# Reading a nanobody interface with a DUF559 protein

The target is a DUF559 domain-containing protein from Gracilibacillus ureilyticus, and the sequence here may be just one domain of it. The binder is a nanobody (VHH), numbered sequentially along its chain rather than by an antibody convention.

Target sequence: MIRNEMEMRNWPYQQQYRFEDCRDRYTLPFDFAVMDNGEVKFLIEFDGQMHYHPIEFYGGEDAYKDRVKKDQMKDVYCKINDLPFLRIPYYKQKEIPHLLDLFFYKRKST

Starting design: DVQLQESGGGLVQAGGSLRLSCAASGSNLNDIIVGWWRQAPGKEREFVARINNGRSILLADSVKGRFTISIDSAENTLALQMNRLKPEDTAVYYCFALDSGVYWGQGTQVTVSS

Folding the sequences together gives this model.
Amino acid sequence: MIRNEMEMRNWPYQQQYRFEDCRDRYTLPFDFAVMDNGEVKFLIEFDGQMHYHPIEFYGGEDAYKDRVKKDQMKDVYCKINDLPFLRIPYYKQKEIPHLLDLFFYKRKST
Amino acid sequence: DVQLQESGGGLVQAGGSLRLSCAASGSNLNDIIVGWWRQAPGKEREFVARINNGRSILLADSVKGRFTISIDSAENTLALQMNRLKPEDTAVYYCFALDSGVYWGQGTQVTVSS
């Protein structure tokens, strides 16, 4: 679990982090924001299976298209604002500790 | 939906200047995030510059000091002034908007000759 891994590392973080200018109708939540001195150091998103194909339990084709749209908005938003963004697919769940360590150490400040 | 149309591309010698324009409809450019990306042949699309809500500007490091981004509010057009052009600036330049979705123009070719 990403939350547990960040707590073990004593990383300051917020869940369901939103930027006022990253929105469809409403602001779009990022699963986690790792914080440094009150500012976002990097963002983390865990993509469940519903981000890759329609699943009727999660609202079928329409919900899937909406998730893809919102995923694209988040990707572009982070690129155009120079915000490091780690997107972890569900099939890499066992790699989460390594991916977090690798990503964090690349962004370590002095 | 936002609709975007680029213009102003062409062939220019290294050291020269070129001004790109992007006409927009469907949203006021001062109320959204708009900017420019570019794509050289065989490379991934790369960020160039954007304006956030008509005020906050970010430029890629590779173009800082050479490119200026602005909005003409009366015409609802986005401009990219490109100065001291280099051969590595050769690419198709795309206007983009982030407003309840990501919207792209069709692109305009910029070619910088040695």

All structures and binding effects here are computed, not measured, and could be mistaken.

The starting design lies against a helical stretch of the target running from K69 to N81. The binder's I33, W37, F47 and F96 gather around target I80, with I33 also reaching Y77 and W37 reaching K79. From CDR3, L98 rests on target M73 and Y77, while V102 meets Q72, M73 and V76.

Polar contacts flank this hydrophobic middle. In CDR2, binder R50 hydrogen-bonds to target N81 and the I80 backbone, N52 bonds to D21 in a target loop, and L58 leans on N81. In CDR3, S100 bonds to the backbone of target D24 and, through its own backbone, to K69.

Every edit is to the binder and is made on the current lead, the best design so far. Edits carry forward only when their design takes the lead.

## Design 1: G101S

G101S on the binder: predicted binding is down against the current lead, the starting design. G101, in CDR3, only grazes target K69 and M73. Serine adds a small polar side chain and restricts the backbone, and the variant has no reliable placement on the target. The faint original contacts do not explain the loss.

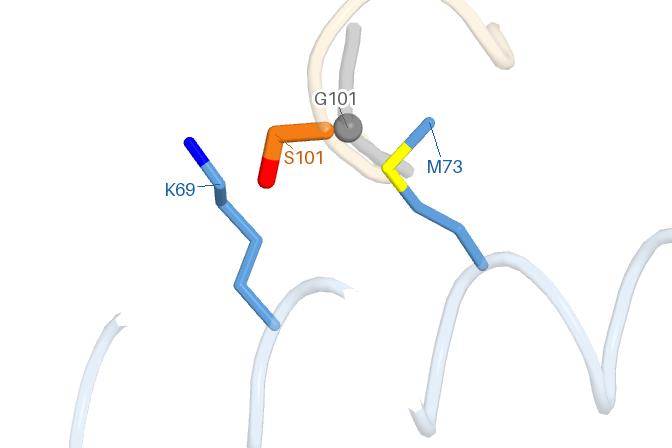
G101S near target K69 and M73, with the old side chain gray, the new one orange and target residues blue, as in all close-ups. Throughout, dashed lines are the polar contacts of just the one model drawn; the text counts only contacts that most of the models share.

## Design 2: I32G/S100G/G101S

Relative to the current lead, I32G/S100G/G101S is predicted to disfavor complex formation. Binder I32, in CDR1, has no consistent contact to lose, but S100G removes a hydroxyl beside target D24. Two new glycines may also loosen the loops. The binding geometry is uncertain, and since G101S is unfavorable alone in this background, neither glycine can be singled out.

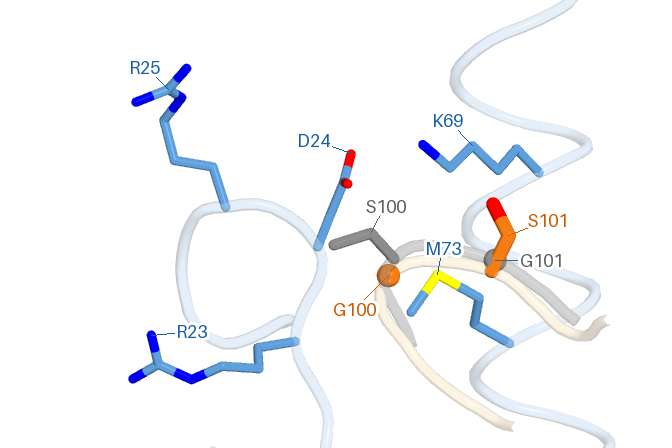
S100G and G101S laid onto the earlier design's pose, with target R23, D24, R25, K69 and M73.

## Design 3: L58P

For L58P, the predicted call is that it probably reduces binding. Leucine lies against target N81, whereas proline has less reach and no backbone NH. Either difference could disturb this end of CDR2, though the model offers no dependable complex to check.

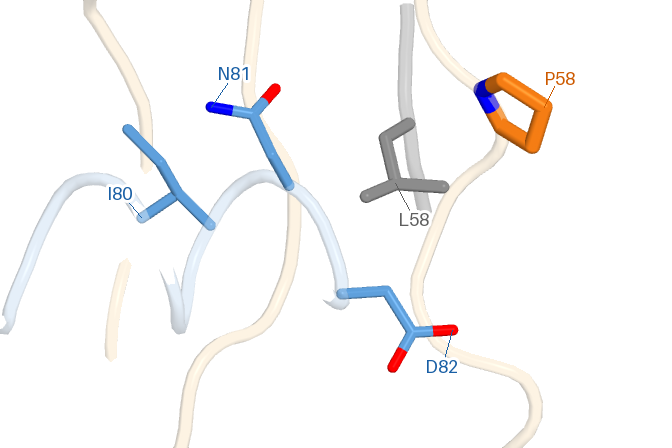
L58P laid onto the earlier design's pose, near target I80, N81 and D82.

## Design 4: F96V

F96V lowers predicted binding compared with the current lead. The aromatic ring at the base of CDR3 presses against target I80. Valine is also hydrophobic but much shorter, so it plausibly leaves a gap in the cluster around I80. No clear binding arrangement emerges.

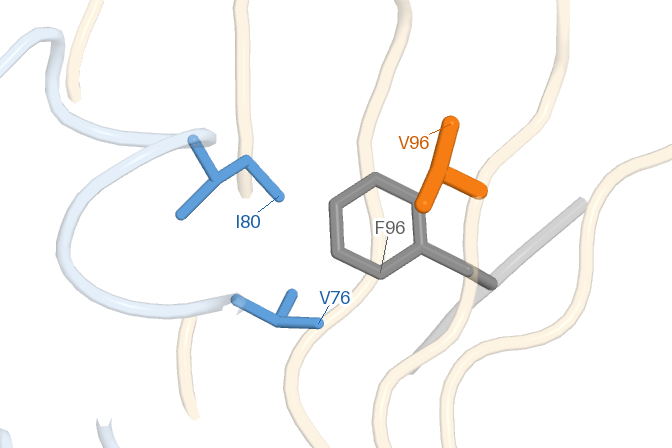
F96V beside target V76 and I80.

## Design 5: V102Y

Set against the current lead, V102Y seems to disfavor the modelled complex. This CDR3 valine nestles among target Q72, M73 and V76. Tyrosine's large ring may crowd a spot that a compact side chain already fills, although the variant's position is too uncertain to show a clash.

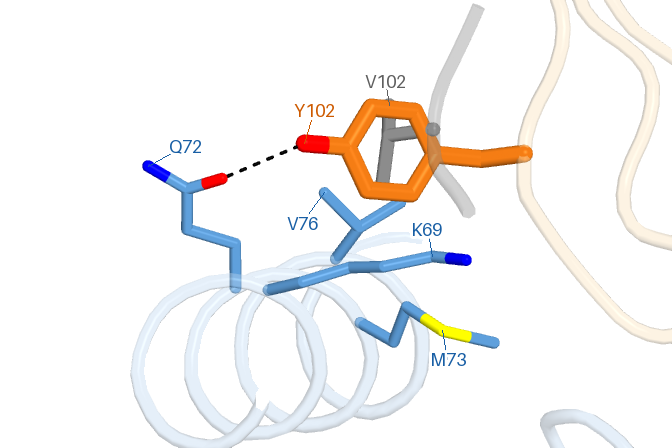
V102Y with target K69, Q72, M73 and V76.

## Design 6: G101Y

The prediction for G101Y is weaker binding. A ring might in principle extend glycine's light contact with target K69 and M73, but the variant settles into no trustworthy pose. Tyrosine may be too bulky for this part of CDR3.

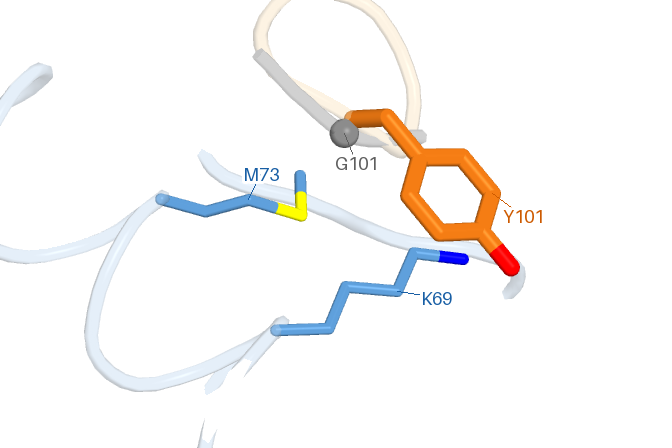
G101Y laid onto the earlier design's pose, beside target K69 and M73.

## Design 7: I33F/L58S/L98R

I33F/L58S/L98R on the binder: computed binding falls below the current lead. I33F enlarges the side chain against target Y77 and I80, L58S shortens the one against N81, and L98R puts a charge on the largely nonpolar surface of M73 and Y77. Any of these could be costly, and without a credible complex their effects cannot be separated.

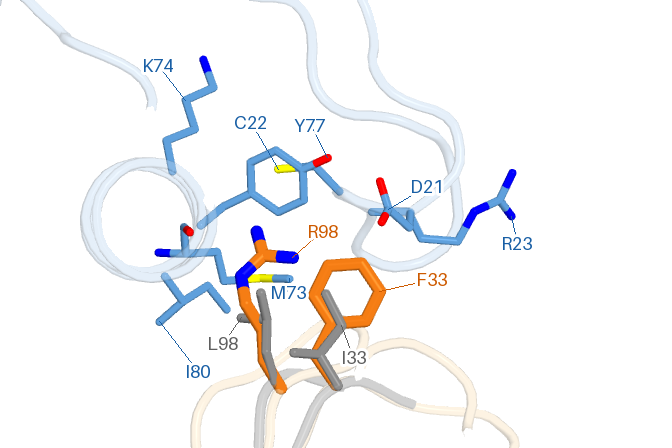
L98R and I33F laid onto the earlier design's pose, with target D21, C22, R23, M73, K74, Y77 and I80.

## Design 8: L58F

Relative to the current lead, L58F is expected to disfavor association. Phenylalanine replaces the leucine on target N81 with a rigid ring, and the model cannot place the variant with confidence. Extra hydrophobic area may be of little use beside polar N81 and D82.

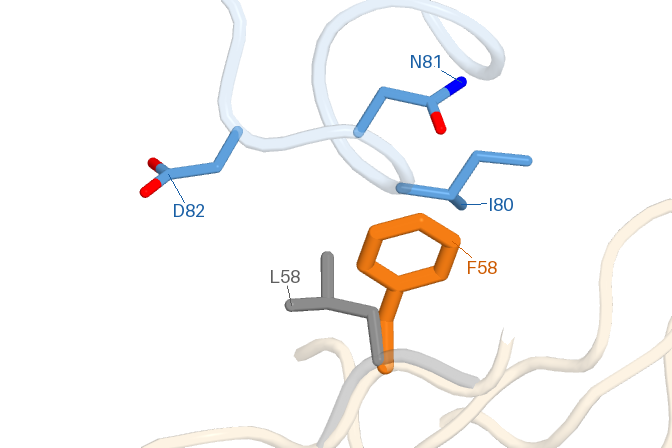
L58F laid onto the earlier design's pose, near target I80, N81 and D82.

## Design 9: I33V

With I33V, the predicted call is reduced binding. This CDR1 isoleucine touches both target Y77 and I80. Valine keeps the branched shape and is just one carbon smaller, yet the pose becomes uncertain. The fit here may depend on isoleucine's full reach.

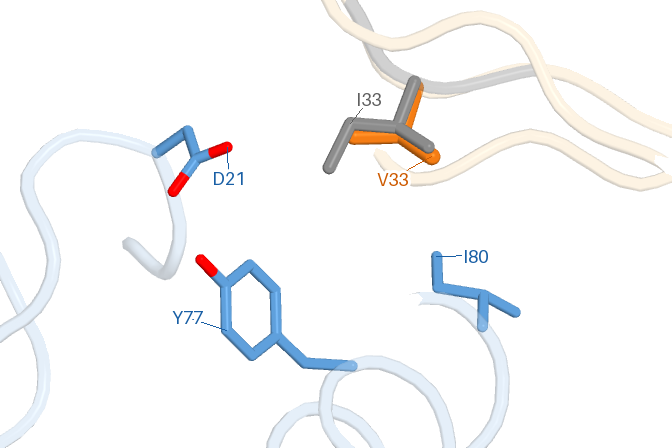
I33V laid onto the earlier design's pose, with target D21, Y77 and I80.

## Design 10: N52E/S56D/L58R

N52E/S56D/L58R takes predicted binding below the current lead. All three edits add charges to CDR2. N52E replaces a hydrogen-bond partner of target D21 with an acid that could repel it, S56D changes a residue with no regular target contact, and L58R replaces the leucine on N81. Repulsion is a plausible cause, but the complex is poorly defined and no edit is isolated.

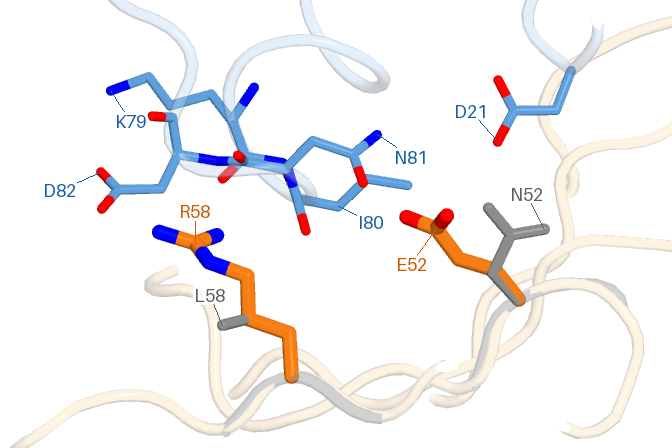
L58R and N52E laid onto the earlier design's pose, with target D21, K79, I80, N81 and D82.

## Design 11: L58H

Compared with the current lead, L58H appears to disfavor the computed complex. Histidine can form hydrogen bonds, which might suit target N81, but no convincing pose results. Its short, rigid side chain may be unable to reach a partner while replacing leucine's packing.

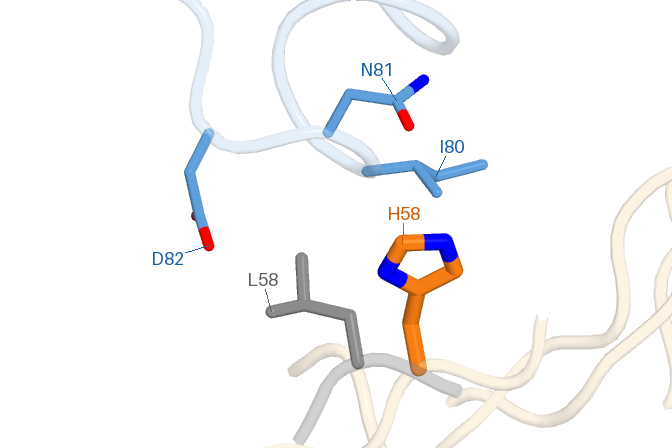
L58H beside target I80, N81 and D82.

## Design 12: N28T

For N28T, the predicted call is enhanced binding. Neither asparagine nor threonine at this CDR1 position keeps contact with the target. Elsewhere, binder R50 now also rests against target I80. Threonine may influence the loop's shape, but the contacts do not show how it helps. This design becomes the current lead.

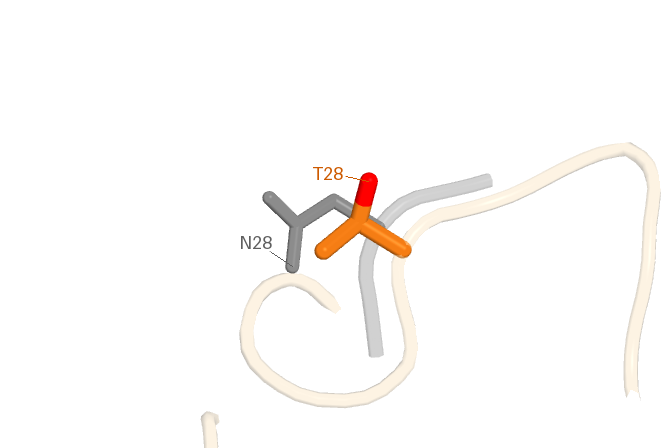
N28T, with no target residue close enough to be drawn.

## Design 13: L58R

L58R on the binder: predicted binding is up against the current lead. Where leucine meets only target N81, arginine lies along I80, N81 and D82 and hydrogen-bonds to the I80 backbone. Its long side chain and hydrogen-bond donors likely suit the end of a helix, where backbone carbonyls tend to be exposed.

Other bonds shift: binder R50 loses its bond to the I80 backbone, and S100 gains one to target D24 while losing its backbone bond to K69. L58R also appears in design 10, so an edit's value evidently depends on its company. The lead now carries N28T/L58R.

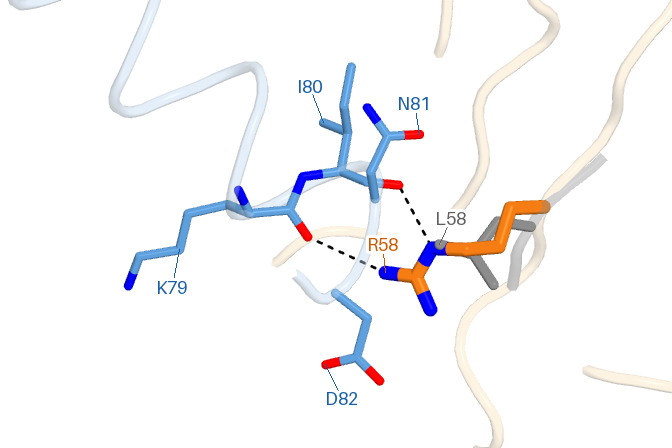
L58R with target K79, I80, N81 and D82.

## Design 14: N52K

Relative to the current lead, N52K seems to leave predicted complex formation about the same. Asparagine touches and hydrogen-bonds to target D21, whereas lysine forms a salt bridge with it and also bonds to N81. Binder R50 and S100 recover their bonds to the I80 backbone and K69, but S100 loses its bond to D24. The cost of drawing charges out of water may offset the gains. The lead is unchanged.

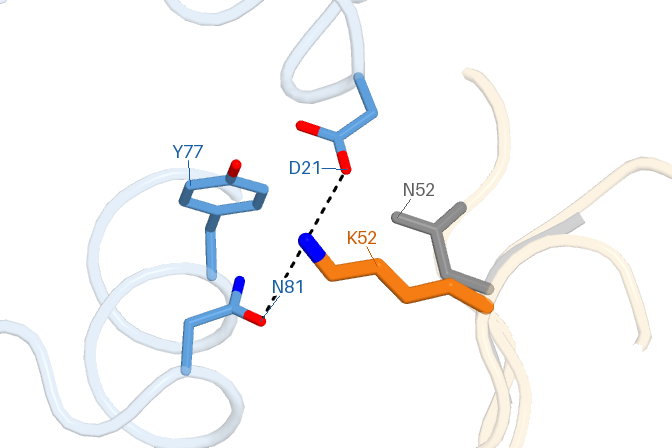
N52K with target D21, Y77 and N81.

## Design 15: R58K/F96V/S100N

The prediction for R58K/F96V/S100N is much weaker binding. R58K keeps the charge but gives up arginine's broad hydrogen-bonding head near target I80. F96V removes the ring lying on V76 and I80, and S100N enlarges the serine bonded to D24. No reliable pose remains. F96V is a suspect given design 4, but the others may contribute.

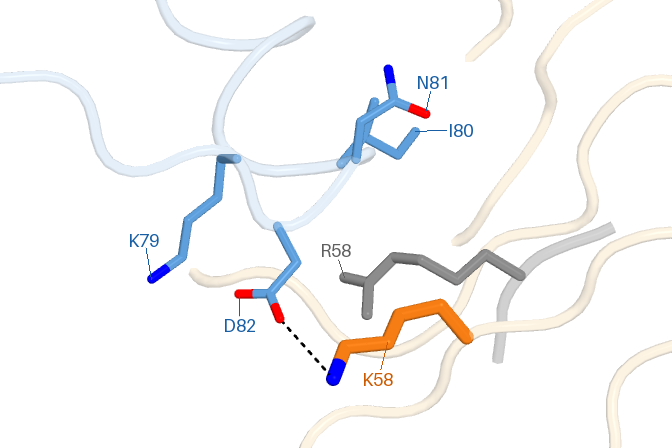
R58K near target K79, I80, N81 and D82.

## Design 16: R50S/F96L/L98A

R50S/F96L/L98A sends predicted binding far below the current lead. Each edit shrinks an interface residue: R50 touches target I80 and bonds to N81, F96 covers V76 and I80, and L98 covers M73 and Y77. The model finds no secure placement, plausibly because support is lost all along the helix. Each edit's share is unknown.

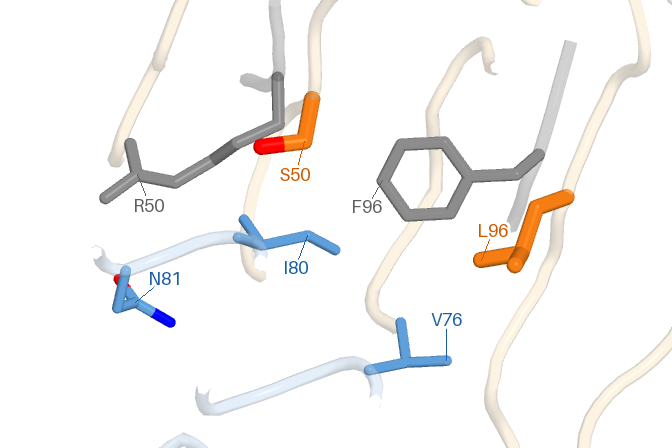
R50S and F96L with target V76, I80 and N81.

## Design 17: R58K/F96I/S100E

Against the current lead, R58K/F96I/S100E is predicted to strongly disfavor the complex. Lysine again replaces the arginine bonded to the target I80 backbone, and isoleucine replaces the ring on V76 and I80. Glutamate puts a negative charge where serine bonds to acidic D24. Lost packing and repulsion are both possible, but the ill-defined pose cannot distinguish them.

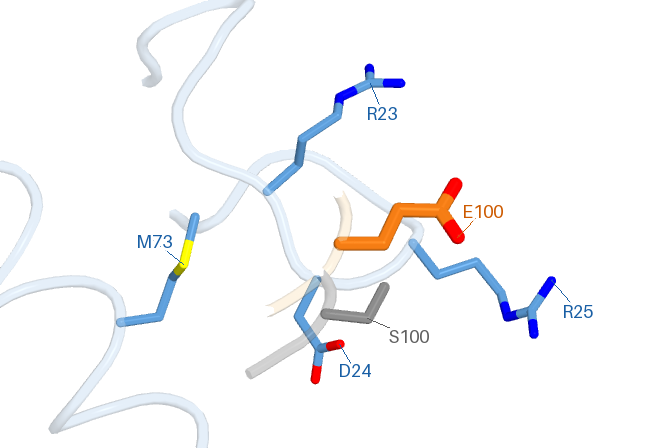
S100E near target R23, D24, R25 and M73.

## Design 18: N52K/D99K/G101S

For N52K/D99K/G101S, the predicted call is enhanced binding. K52 again exchanges asparagine's hydrogen bond for a salt bridge with target D21 and a bond to N81. In CDR3, D99 has no lasting contact, while K99 just brushes target R23 and M73. S101 rests against K69, which glycine only skims. Binder W37 gains contact with V76 and R50 regains its bond to the I80 backbone, while S100 loses its bond to D24.

Alone, N52K is neutral in the predictions and G101S is unfavorable in the starting background. D99K is never tested alone, so the credit belongs to the combination, which becomes the lead.

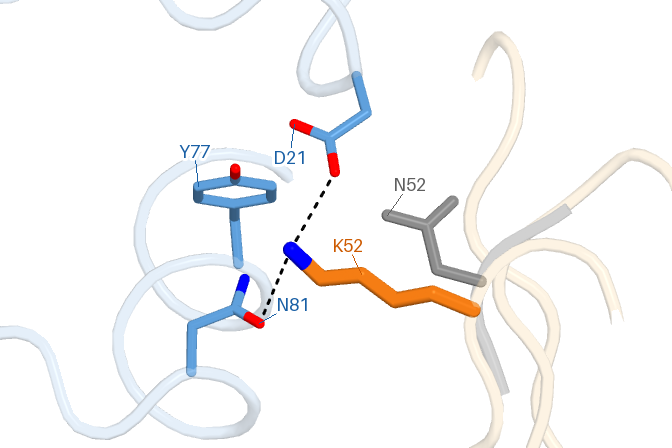
N52K beside target D21, Y77 and N81.

## The final design

The best design overall is design 18, carrying N28T/N52K/L58R/D99K/G101S. Its predicted binding is far better than the start's, with moderate confidence in the modelled interface.

Final sequence: DVQLQESGGGLVQAGGSLRLSCAASGSTLNDIIVGWWRQAPGKEREFVARIKNGRSIRLADSVKGRFTISIDSAENTLALQMNRLKPEDTAVYYCFALKSSVYWGQGTQVTVSS

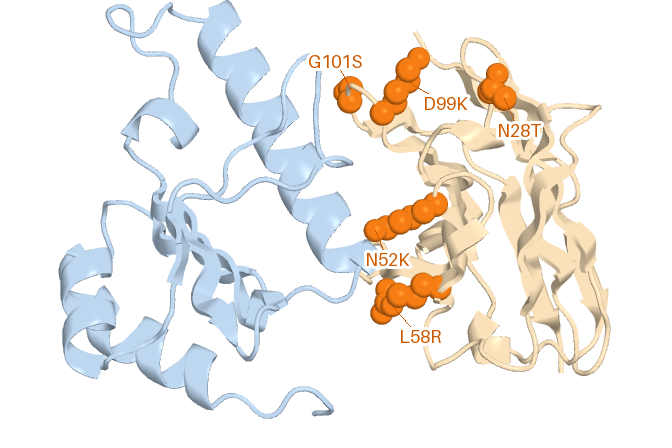
The whole final complex, with the target pale blue, the binder pale orange and side chains that differ from the start as orange spheres.

## What this target wants from a binder

The predictions favor a closely fitted hydrophobic surface over target M73, V76, Y77 and I80, supplied by binder I33, W37, F47, F96, L98 and V102. Single edits support keeping isoleucine at 33, an aromatic ring at 96 and a compact side chain at 102. The case for L98 rests on its contacts and on combined edits, while W37 and F47 are untested.

Around target K79 to D82, they favor long hydrogen-bond donors. Binder R50 bonds to N81 and the I80 backbone, and R58 bonds to the backbones of K79 and I80 in the final model. Rings at 58 lower predicted binding, as proline probably does. Target D21 accepts either asparagine or lysine at binder position 52.

Near target D24 and K69, the models favor small residues: serine at binder position 100 and glycine or, in the final combination, serine at 101. T28 is favored for reasons the contacts leave unclear, and K99 is supported only as part of a set.

The predictions argue against trimming the hydrophobic core or putting tyrosine at 101 or 102. More tentatively, since the evidence comes only from combined edits, they discourage acids facing target D21 or D24 and a charge at binder position 98.